Biochemist: An arginine on one of the target's helices stands out at this site, which also takes in the neighbouring strands. The target is a DUF4440 domain-containing protein from Alphaproteobacteria, and the binder is a nanobody, numbered sequentially along its chain.

Target: MTQSSHLATLSDLNHNYVRSVDQADVKWFDQHLAQDFMNINPDGSRLDRAGFLAQIGRGSVVKEIREHDVKIRLLGDYAVIHARTSYQKPDGTEGAGWYTDDWQLRPEGWRCVSAHVSRS

Starting nanobody: QVQLQESGGGLVQAGGSLRLSCAGSGRTVSFKFMAWFRQAPGKEREFVSSIKMSDGSAVYRDSVKGRFTIARDNAANAVYLQMNSLKPEDTAVYYCAALVKDEWKTYWGQGTQVTVSS

Structure prediction before any mutation:
Amino acid sequence: MTQSSHLATLSDLNHNYVRSVDQADVKWFDQHLAQDFMNINPDGSRLDRAGFLAQIGRGSVVKEIREHDVKIRLLGDYAVIHARTSYQKPDGTEGAGWYTDDWQLRPEGWRCVSAHVSRS
Amino acid sequence: QVQLQESGGGLVQAGGSLRLSCAGSGRTVSFKFMAWFRQAPGKEREFVSSIKMSDGSAVYRDSVKGRFTIARDNAANAVYLQMNSLKPEDTAVYYCAALVKDEWKTYWGQGTQVTVSS
Repeated sequence: MTQSSHLATLSDLNHNYVRSVDQADVKWFDQHLAQDFMNINPDGSRLDRAGFLAQIGRGSVVKEIREHDVKIRLLGDYAVIHARTSYQKPDGTEGAGWYTDDWQLRPEGWRCVSAHVSRS
Repeated sequence: QVQLQESGGGLVQAGGSLRLSCAGSGRTVSFKFMAWFRQAPGKEREFVSSIKMSDGSAVYRDSVKGRFTIARDNAANAVYLQMNSLKPEDTAVYYCAALVKDEWKTYWGQGTQVTVSS
């Protein structure tokens, strides 16, 4: 795959990640998280792959999650994605956050190996 | 330190039912979630269902909704999976998992084989 093909794939994966959080799409994560995936939640709690999958199907406490200002840094077979999020809080007001996700190209395709999410 | 033991697997014809059990021993920590995963030969382990230990709320992968029911027994430190209307594609080794908040660690059982013949 060329560099521009990888960037297009990663852009699509990034959008689907955000959609899957918003829609509690556990199947998508089962298909795209690496077996050694690690996650840090906005509250600082840490989950491995199984813990993340057990959590994500419960749905997000925030709604209408959208990604903005997406920057994809392609570093060979590794990529880092930075982005800002917007979402609706339970009280109806708008919230914001940031994430950094790490992806690695494996024999089965790109897989997310790390996620770190903050919310303000 | 924590040991999980599954039971209840076996061979069943399509349309049949099985009830899987998983009991923990060892340390008496409160788990955030208990869950079932499954793995068919040559495939990656996949999520089936989880239950939040504090309130009993459950999540299911779409392909098992309406057929499988997860339940908990906090006093027994146990989780169960009632599997109804079984299909050949449900054939797998089923693993119990227990998850502690604030650690990148999942405790796994040894697995129990479920085989669904057509």

Structural biologist: Every structure and every change in binding we discuss is computed, not measured.

Biochemist: What do Glu103Trp and Trp104Asp do in the binder's CDR3?

Structural biologist: They are predicted to weaken binding greatly, and the mutant has no reliable pose. Trp104 originally lies against target Met38, Ile40, Arg46 and Leu47 and hydrogen-bonds to the Asn39 backbone. A small, charged aspartate probably cannot cover that surface, and a tryptophan next door does not rescue it.

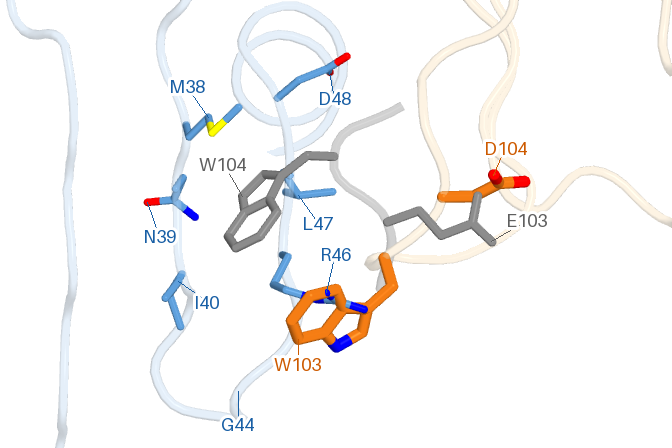
Glu103Trp and Trp104Asp, overlaid on the earlier pose near target Met38, Ile40 and Leu47, with old side chains gray, new ones orange and target residues blue. Dashes in these pictures mark polar contacts in a single prediction; the text counts only contacts that most of the models share.

Biochemist: And Phe33Asp in CDR1, with Lys101Ala and Trp104Phe?

Structural biologist: Computed binding goes down, and the placement is uncertain. The swaps remove a ring touching target Ala54, Gln55 and Arg58, a lysine paired with target Asp43, and the indole's hydrogen-bond donor. Any of these could matter.

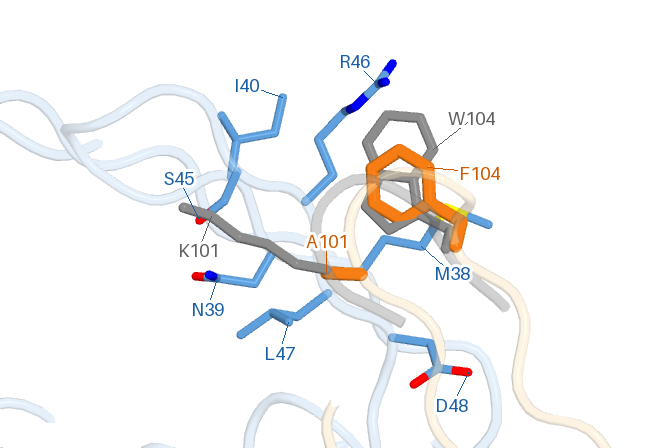
Trp104Phe and Lys101Ala near target Met38, Ile40 and Ser45.

Biochemist: What about Val59Thr in CDR2 and Thr106Val in CDR3?

Structural biologist: That mutant is far inferior by the score, with no dependable pose. Val59 rests on target Gly57 and Arg58, while Thr106 hydrogen-bonds to target Asp48. Shapes hardly change, so I suspect polarity: one hydroxyl enters a packing contact and another leaves a carboxylate.

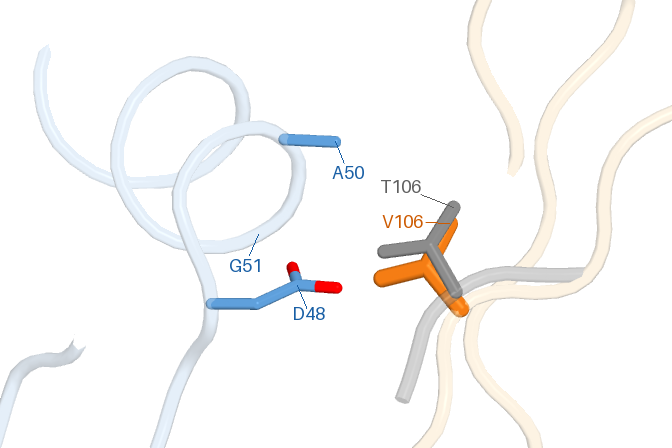
Thr106Val, overlaid on the earlier pose by target Asp48 and Ala50.

Biochemist: How do Ser50Ala and Lys52Ser fare in CDR2?

Structural biologist: They are predicted to strengthen binding, so this becomes the baseline. Binder Ala50 still touches target Ala54, though without serine's hydrogen bond. Removing Lys52 takes a positive charge away from target Arg58, which now pairs with binder Asp55. That relief may outweigh the several hydrogen bonds lost.

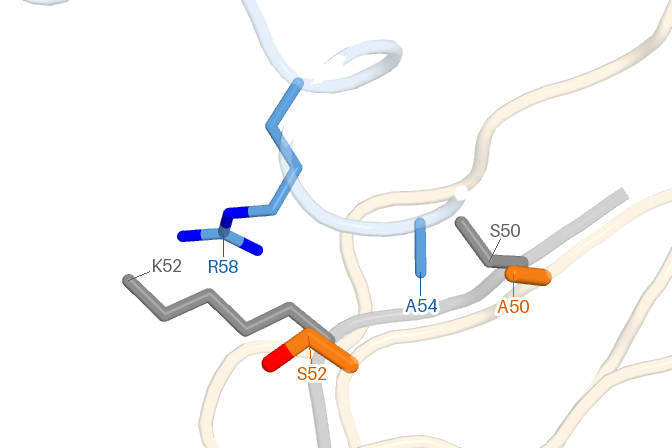
Ser50Ala and Lys52Ser beside target Ala54 and Arg58.

Biochemist: Suppose that baseline takes Ser52Arg and Trp104Phe.

Structural biologist: It is predicted to bind much more weakly, and the pose is unresolved. Arginine could repel target Arg58, which Ser52 only grazes. Phenylalanine offers the target's strands a smaller ring and no hydrogen bond to Asn39. I cannot separate the two effects.

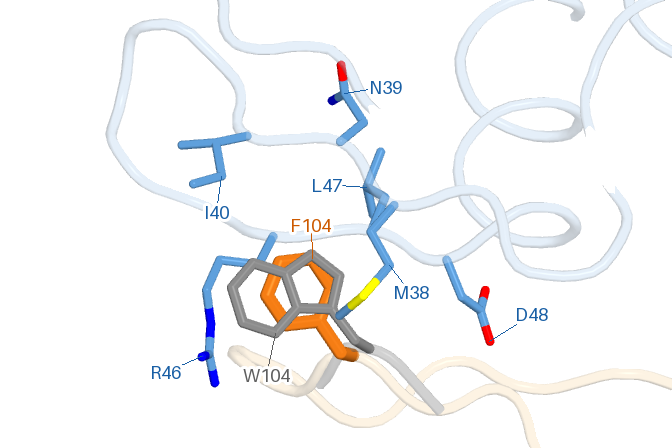
Trp104Phe near target Met38, Asn39 and Ile40.

Biochemist: What comes of Val29Ser, Phe33Asp and Asp102Ser?

Structural biologist: Computed binding goes up, and all three are carried forward. Asp33 trades ring packing for a salt bridge to target Arg58, replacing the one from binder Asp55. Ser102 loosens its hold on target Ser45 and Arg46, while binder Trp104 gains a backbone hydrogen bond to Arg46. Position 29 makes no lasting contact. The new charge pair is a plausible contributor, and its success here suggests that Phe33Asp was not the main trouble earlier.

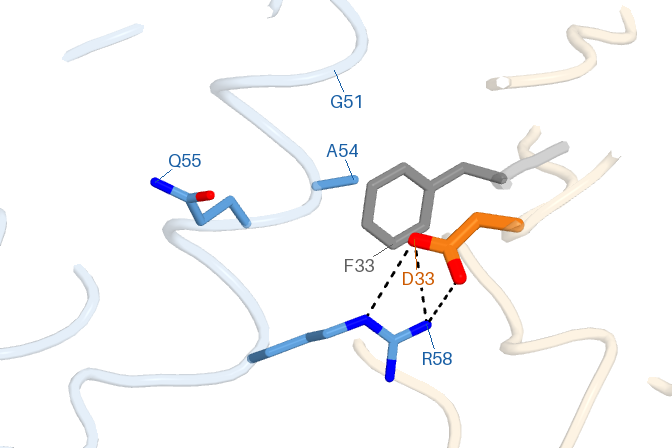
Phe33Asp by target Ala54, Gln55 and Arg58.

Biochemist: And Ala50Glu with Glu103Lys?

Structural biologist: They are predicted to impair binding severely. Glu50 reaches target Ala54 and pairs with Arg58, but Asp33 loses its own bridge, so the arginine merely changes partners. Lys103 also puts a positive charge near target Arg46, which may be unfavorable even with little contact.

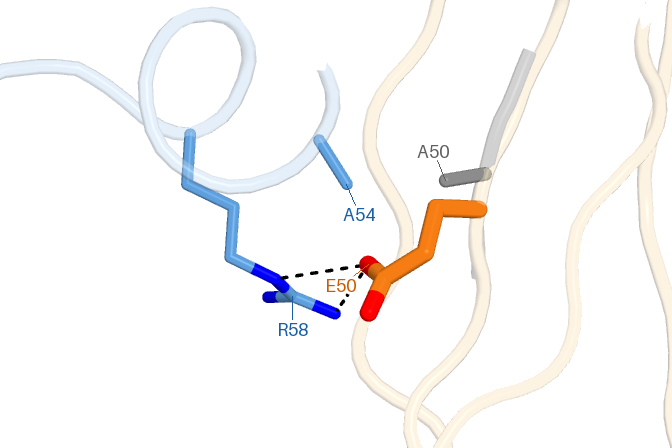
Ala50Glu beside target Ala54 and Arg58.

Biochemist: What about Phe31Thr in CDR1 and Leu99Ile in CDR3?

Structural biologist: This mutant is superior by the score and becomes the baseline. Neither residue at 31 holds on to the target, and Ile99 sits on target Ala50 and Gly51 just as leucine does. The contacts do not explain the gain.

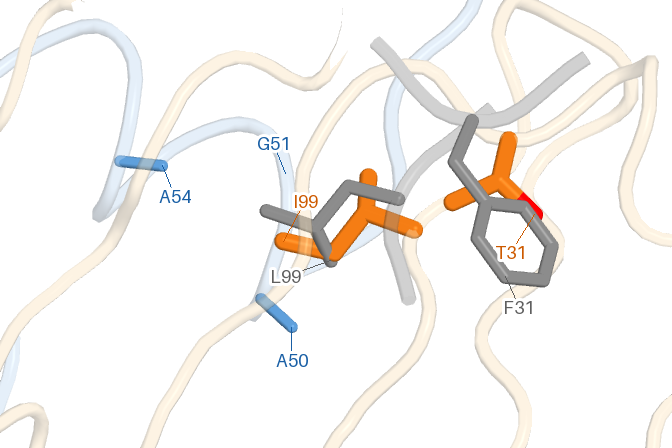
Leu99Ile and Phe31Thr, with target Ala50, Gly51 and Ala54.

Biochemist: How about Lys101Ala and Ser102Thr?

Structural biologist: Predicted binding is essentially unchanged, so the baseline stays. Both positions go from brushing target Arg46 to making backbone hydrogen bonds with it. Lys101 already lacks its original salt bridge, so its side chain probably has little to lose.

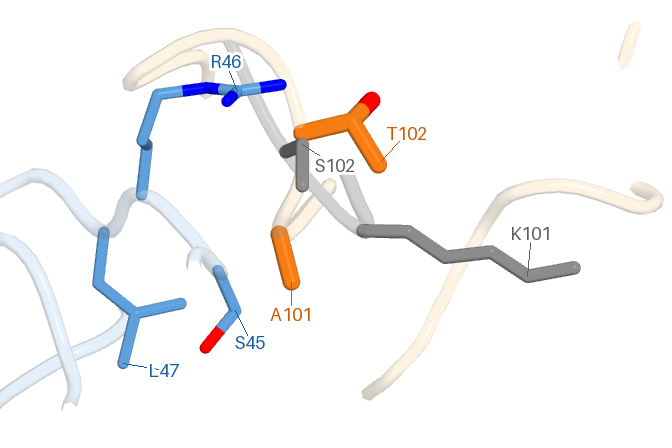
Lys101Ala and Ser102Thr along target Ser45, Arg46 and Leu47.

Biochemist: What happens with Val59Ile and Thr106Asn?

Structural biologist: Computed binding drops sharply. Ile59 shifts from target Arg58 toward Ala54. Asn106 keeps a hydrogen bond to target Asp48 but loses the backbone one and the packing on target Ala50. Binder Trp104 also gives up contacts with Arg46 and Asp48, so CDR3 may be less well seated.

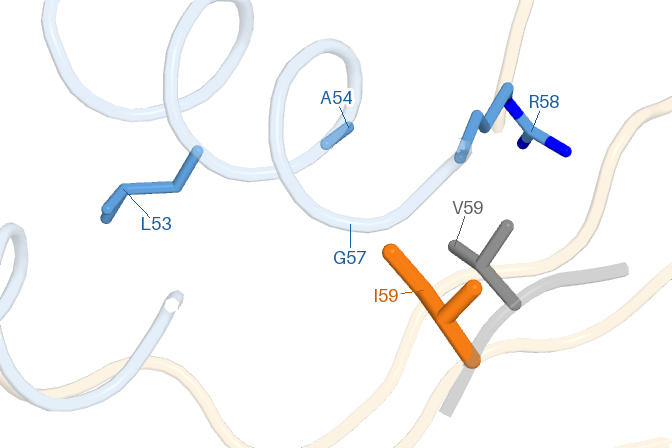
Val59Ile near target Ala54, Gly57 and Arg58.

Biochemist: And Trp104Met with Lys105Arg?

Structural biologist: The pair is predicted to weaken binding. Methionine still meets target Met38, Arg46 and Leu47, but loses Ile40, Asp48 and the hydrogen bonds to Asn39 and Arg46. Position 105 stays peripheral, so I infer that a flexible hydrophobic chain only partly replaces the broad indole.

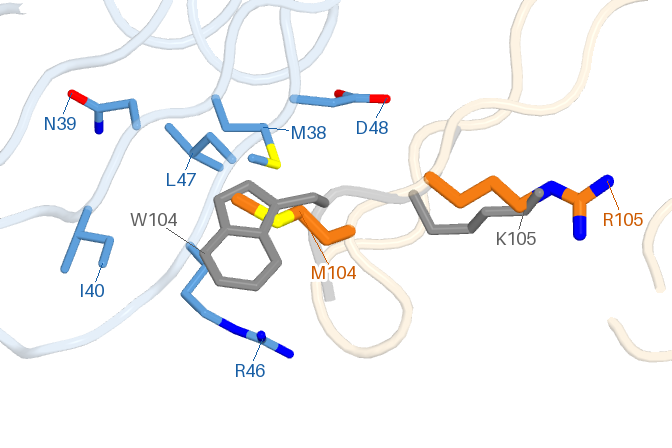
Trp104Met and Lys105Arg by target Met38, Ile40 and Asp48.

Biochemist: What if Ile99Leu, Ser102Asp and Thr106Val come together?

Structural biologist: The mutant is predicted to bind far more weakly, with no trustworthy pose. The first two swaps restore starting residues. Valine again removes the hydroxyl facing target Asp48, making it my main suspect, though it is never tested alone.

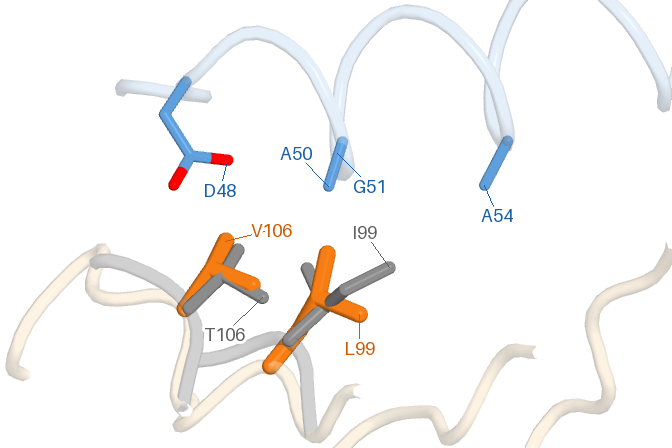
Ile99Leu and Thr106Val, overlaid on the earlier pose near target Asp48, Ala50 and Gly51.

Biochemist: How do Ser52Pro and Val59Ile compare?

Structural biologist: They are about level by the score and are not kept. Pro52 leans on target Arg58, and Ile59 adds target Ala54 to valine's contacts. Since isoleucine is tolerated here, Thr106Asn looks the likelier cause of the earlier drop.

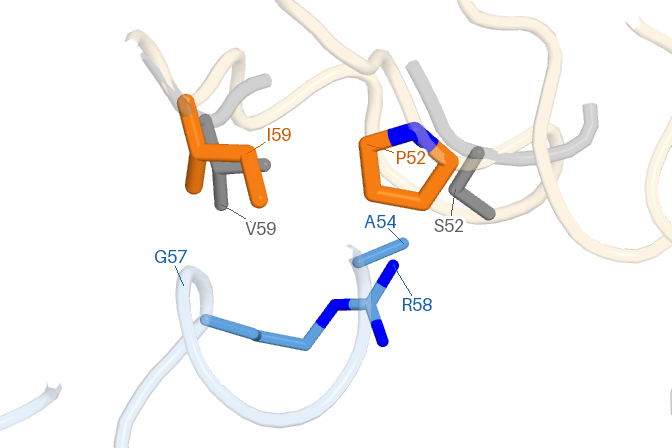
Val59Ile and Ser52Pro beside target Ala54, Gly57 and Arg58.

Biochemist: And Ile51Pro in CDR2 with Ser102Tyr?

Structural biologist: Computed binding falls steeply. Tyr102 spreads over target Gly44, Ser45 and Arg46, and the backbone at 51 gains a hydrogen bond to target Arg58. Yet Asp33 loses its salt bridge, and Ile99 leaves target Ala50. Proline may distort CDR2, and the added contacts seem not to compensate.

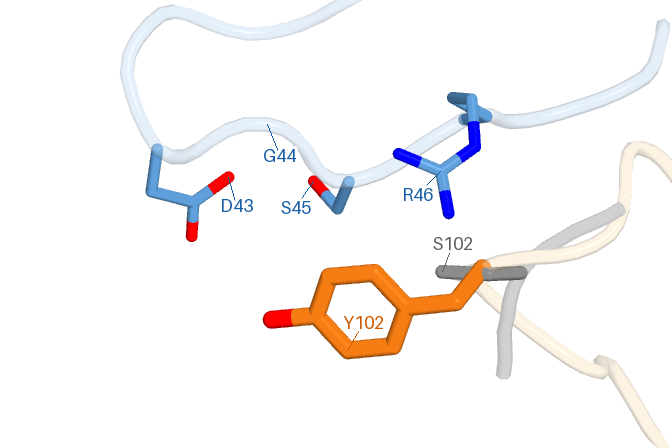
Ser102Tyr by target Gly44, Ser45 and Arg46.

Biochemist: What do Val59Asp and Trp104Lys give?

Structural biologist: They are predicted to impair binding heavily, and no convincing pose emerges. Both put charges where nonpolar groups lie against the target, at Gly57 and around Met38 and Ile40. Stripping water from those charges is probably costly.

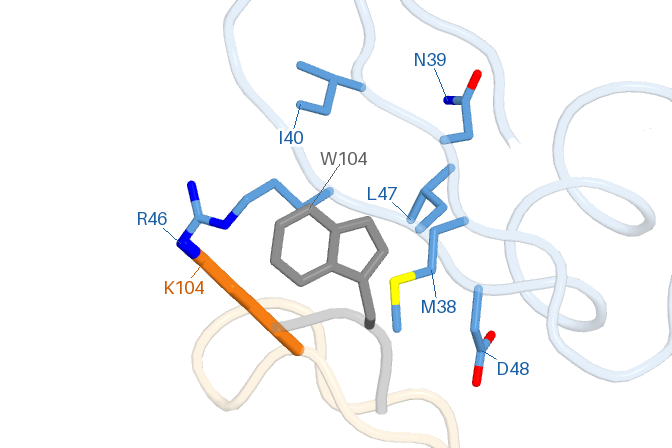
Trp104Lys, overlaid on the earlier pose near target Met38, Ile40 and Leu47.

Biochemist: What about Ala50Gly and Val59Leu?

Structural biologist: That mutant is much inferior by the score. Gly50 loses alanine's light touch on the target helix. Leu59 keeps valine's contacts and reaches target Ala54, while binder Phe47 loses that same residue. Leucine may crowd the spot, or glycine may loosen CDR2.

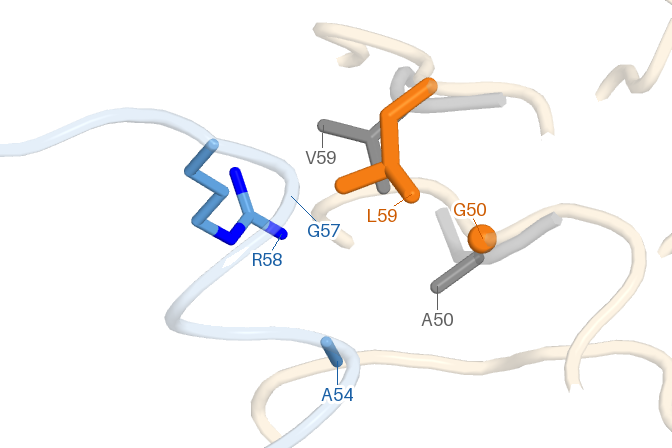
Val59Leu and Ala50Gly near target Ala54, Gly57 and Arg58.

Biochemist: And Asp33Phe with Ile99Leu?

Structural biologist: These reversions are predicted to weaken binding markedly. Phe33 lies against target Arg58 in place of the salt bridge, and binder Asp55 takes over the pairing. Leu99 keeps isoleucine's contacts. This suggests that Asp33, Ile99 or both contribute to the earlier gains.

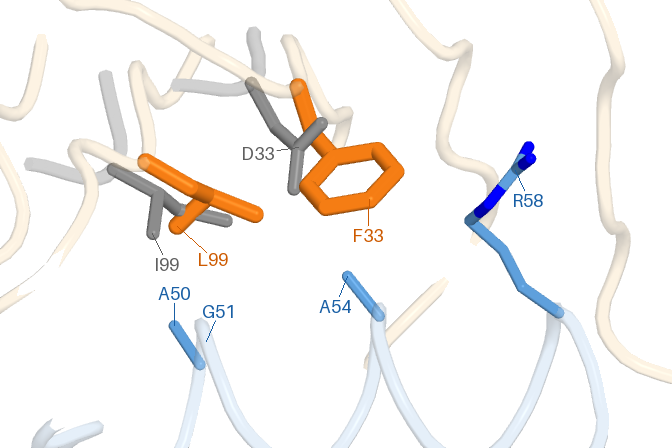
Ile99Leu and Asp33Phe, with target Ala50, Gly51 and Arg58.

Biochemist: How do Ser52Asp and Trp104Lys fare?

Structural biologist: Computed binding goes far down, and the pose is indeterminate. Aspartate might suit the nearby target Arg58, but lysine presumably cannot replace the indole on Met38 and Ile40, and may repel target Arg46. That could mask any benefit at 52.

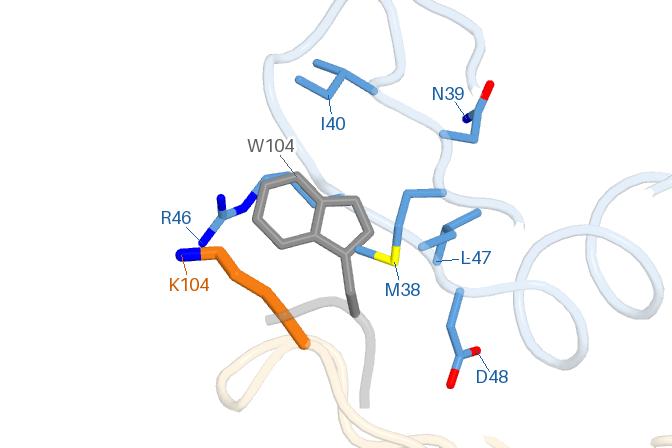
Trp104Lys by target Met38, Ile40 and Arg46.

Biochemist: Which design comes out best overall?

Structural biologist: The baseline carrying Val29Ser, Phe31Thr, Phe33Asp, Ser50Ala, Lys52Ser, Leu99Ile and Asp102Ser. It is predicted to bind far more tightly than the start, with a confidently modelled interface.

Final nanobody: QVQLQESGGGLVQAGGSLRLSCAGSGRTSSTKDMAWFRQAPGKEREFVSAISMSDGSAVYRDSVKGRFTIARDNAANAVYLQMNSLKPEDTAVYYCAAIVKSEWKTYWGQGTQVTVSS

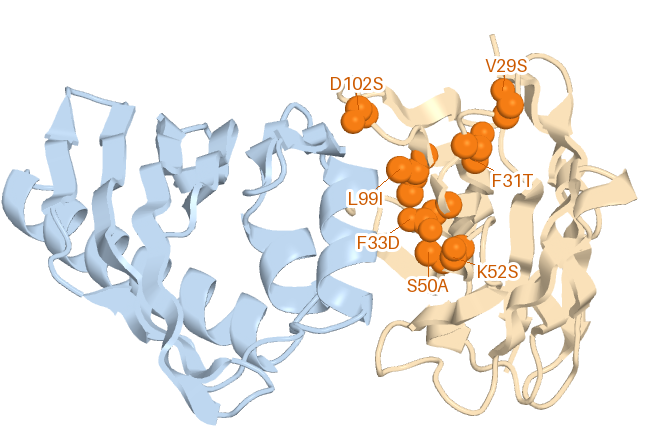
The whole final complex, with the target pale blue, the binder pale orange and side chains that differ from the start as orange spheres.

Biochemist: So what does this target want from a binder?

Structural biologist: On its strands, the predictions favor tryptophan at binder 104, covering Met38, Ile40 and Leu47 and hydrogen-bonding to Asn39, and threonine at 106, bonding to Asp48. Every mutant replacing either has weaker predicted binding, although each also carries other swaps.

Along the target helix from Ala50 to Gly57, they favor compact nonpolar side chains: isoleucine at binder 99, alanine at 50, and valine or isoleucine at 59. Target Arg58 appears best served by aspartate at 33, with a small neutral residue at 52. The framework supplies Phe37, Phe47 and Trp108 for packing and Arg61 to pair with target Asp30, though none of these is varied.

The predictions argue against charge at binder 104, polar residues at 59, positive charge at 52 and a second acid at 50 competing for Arg58. They give little reward for extra contacts that come at the expense of these.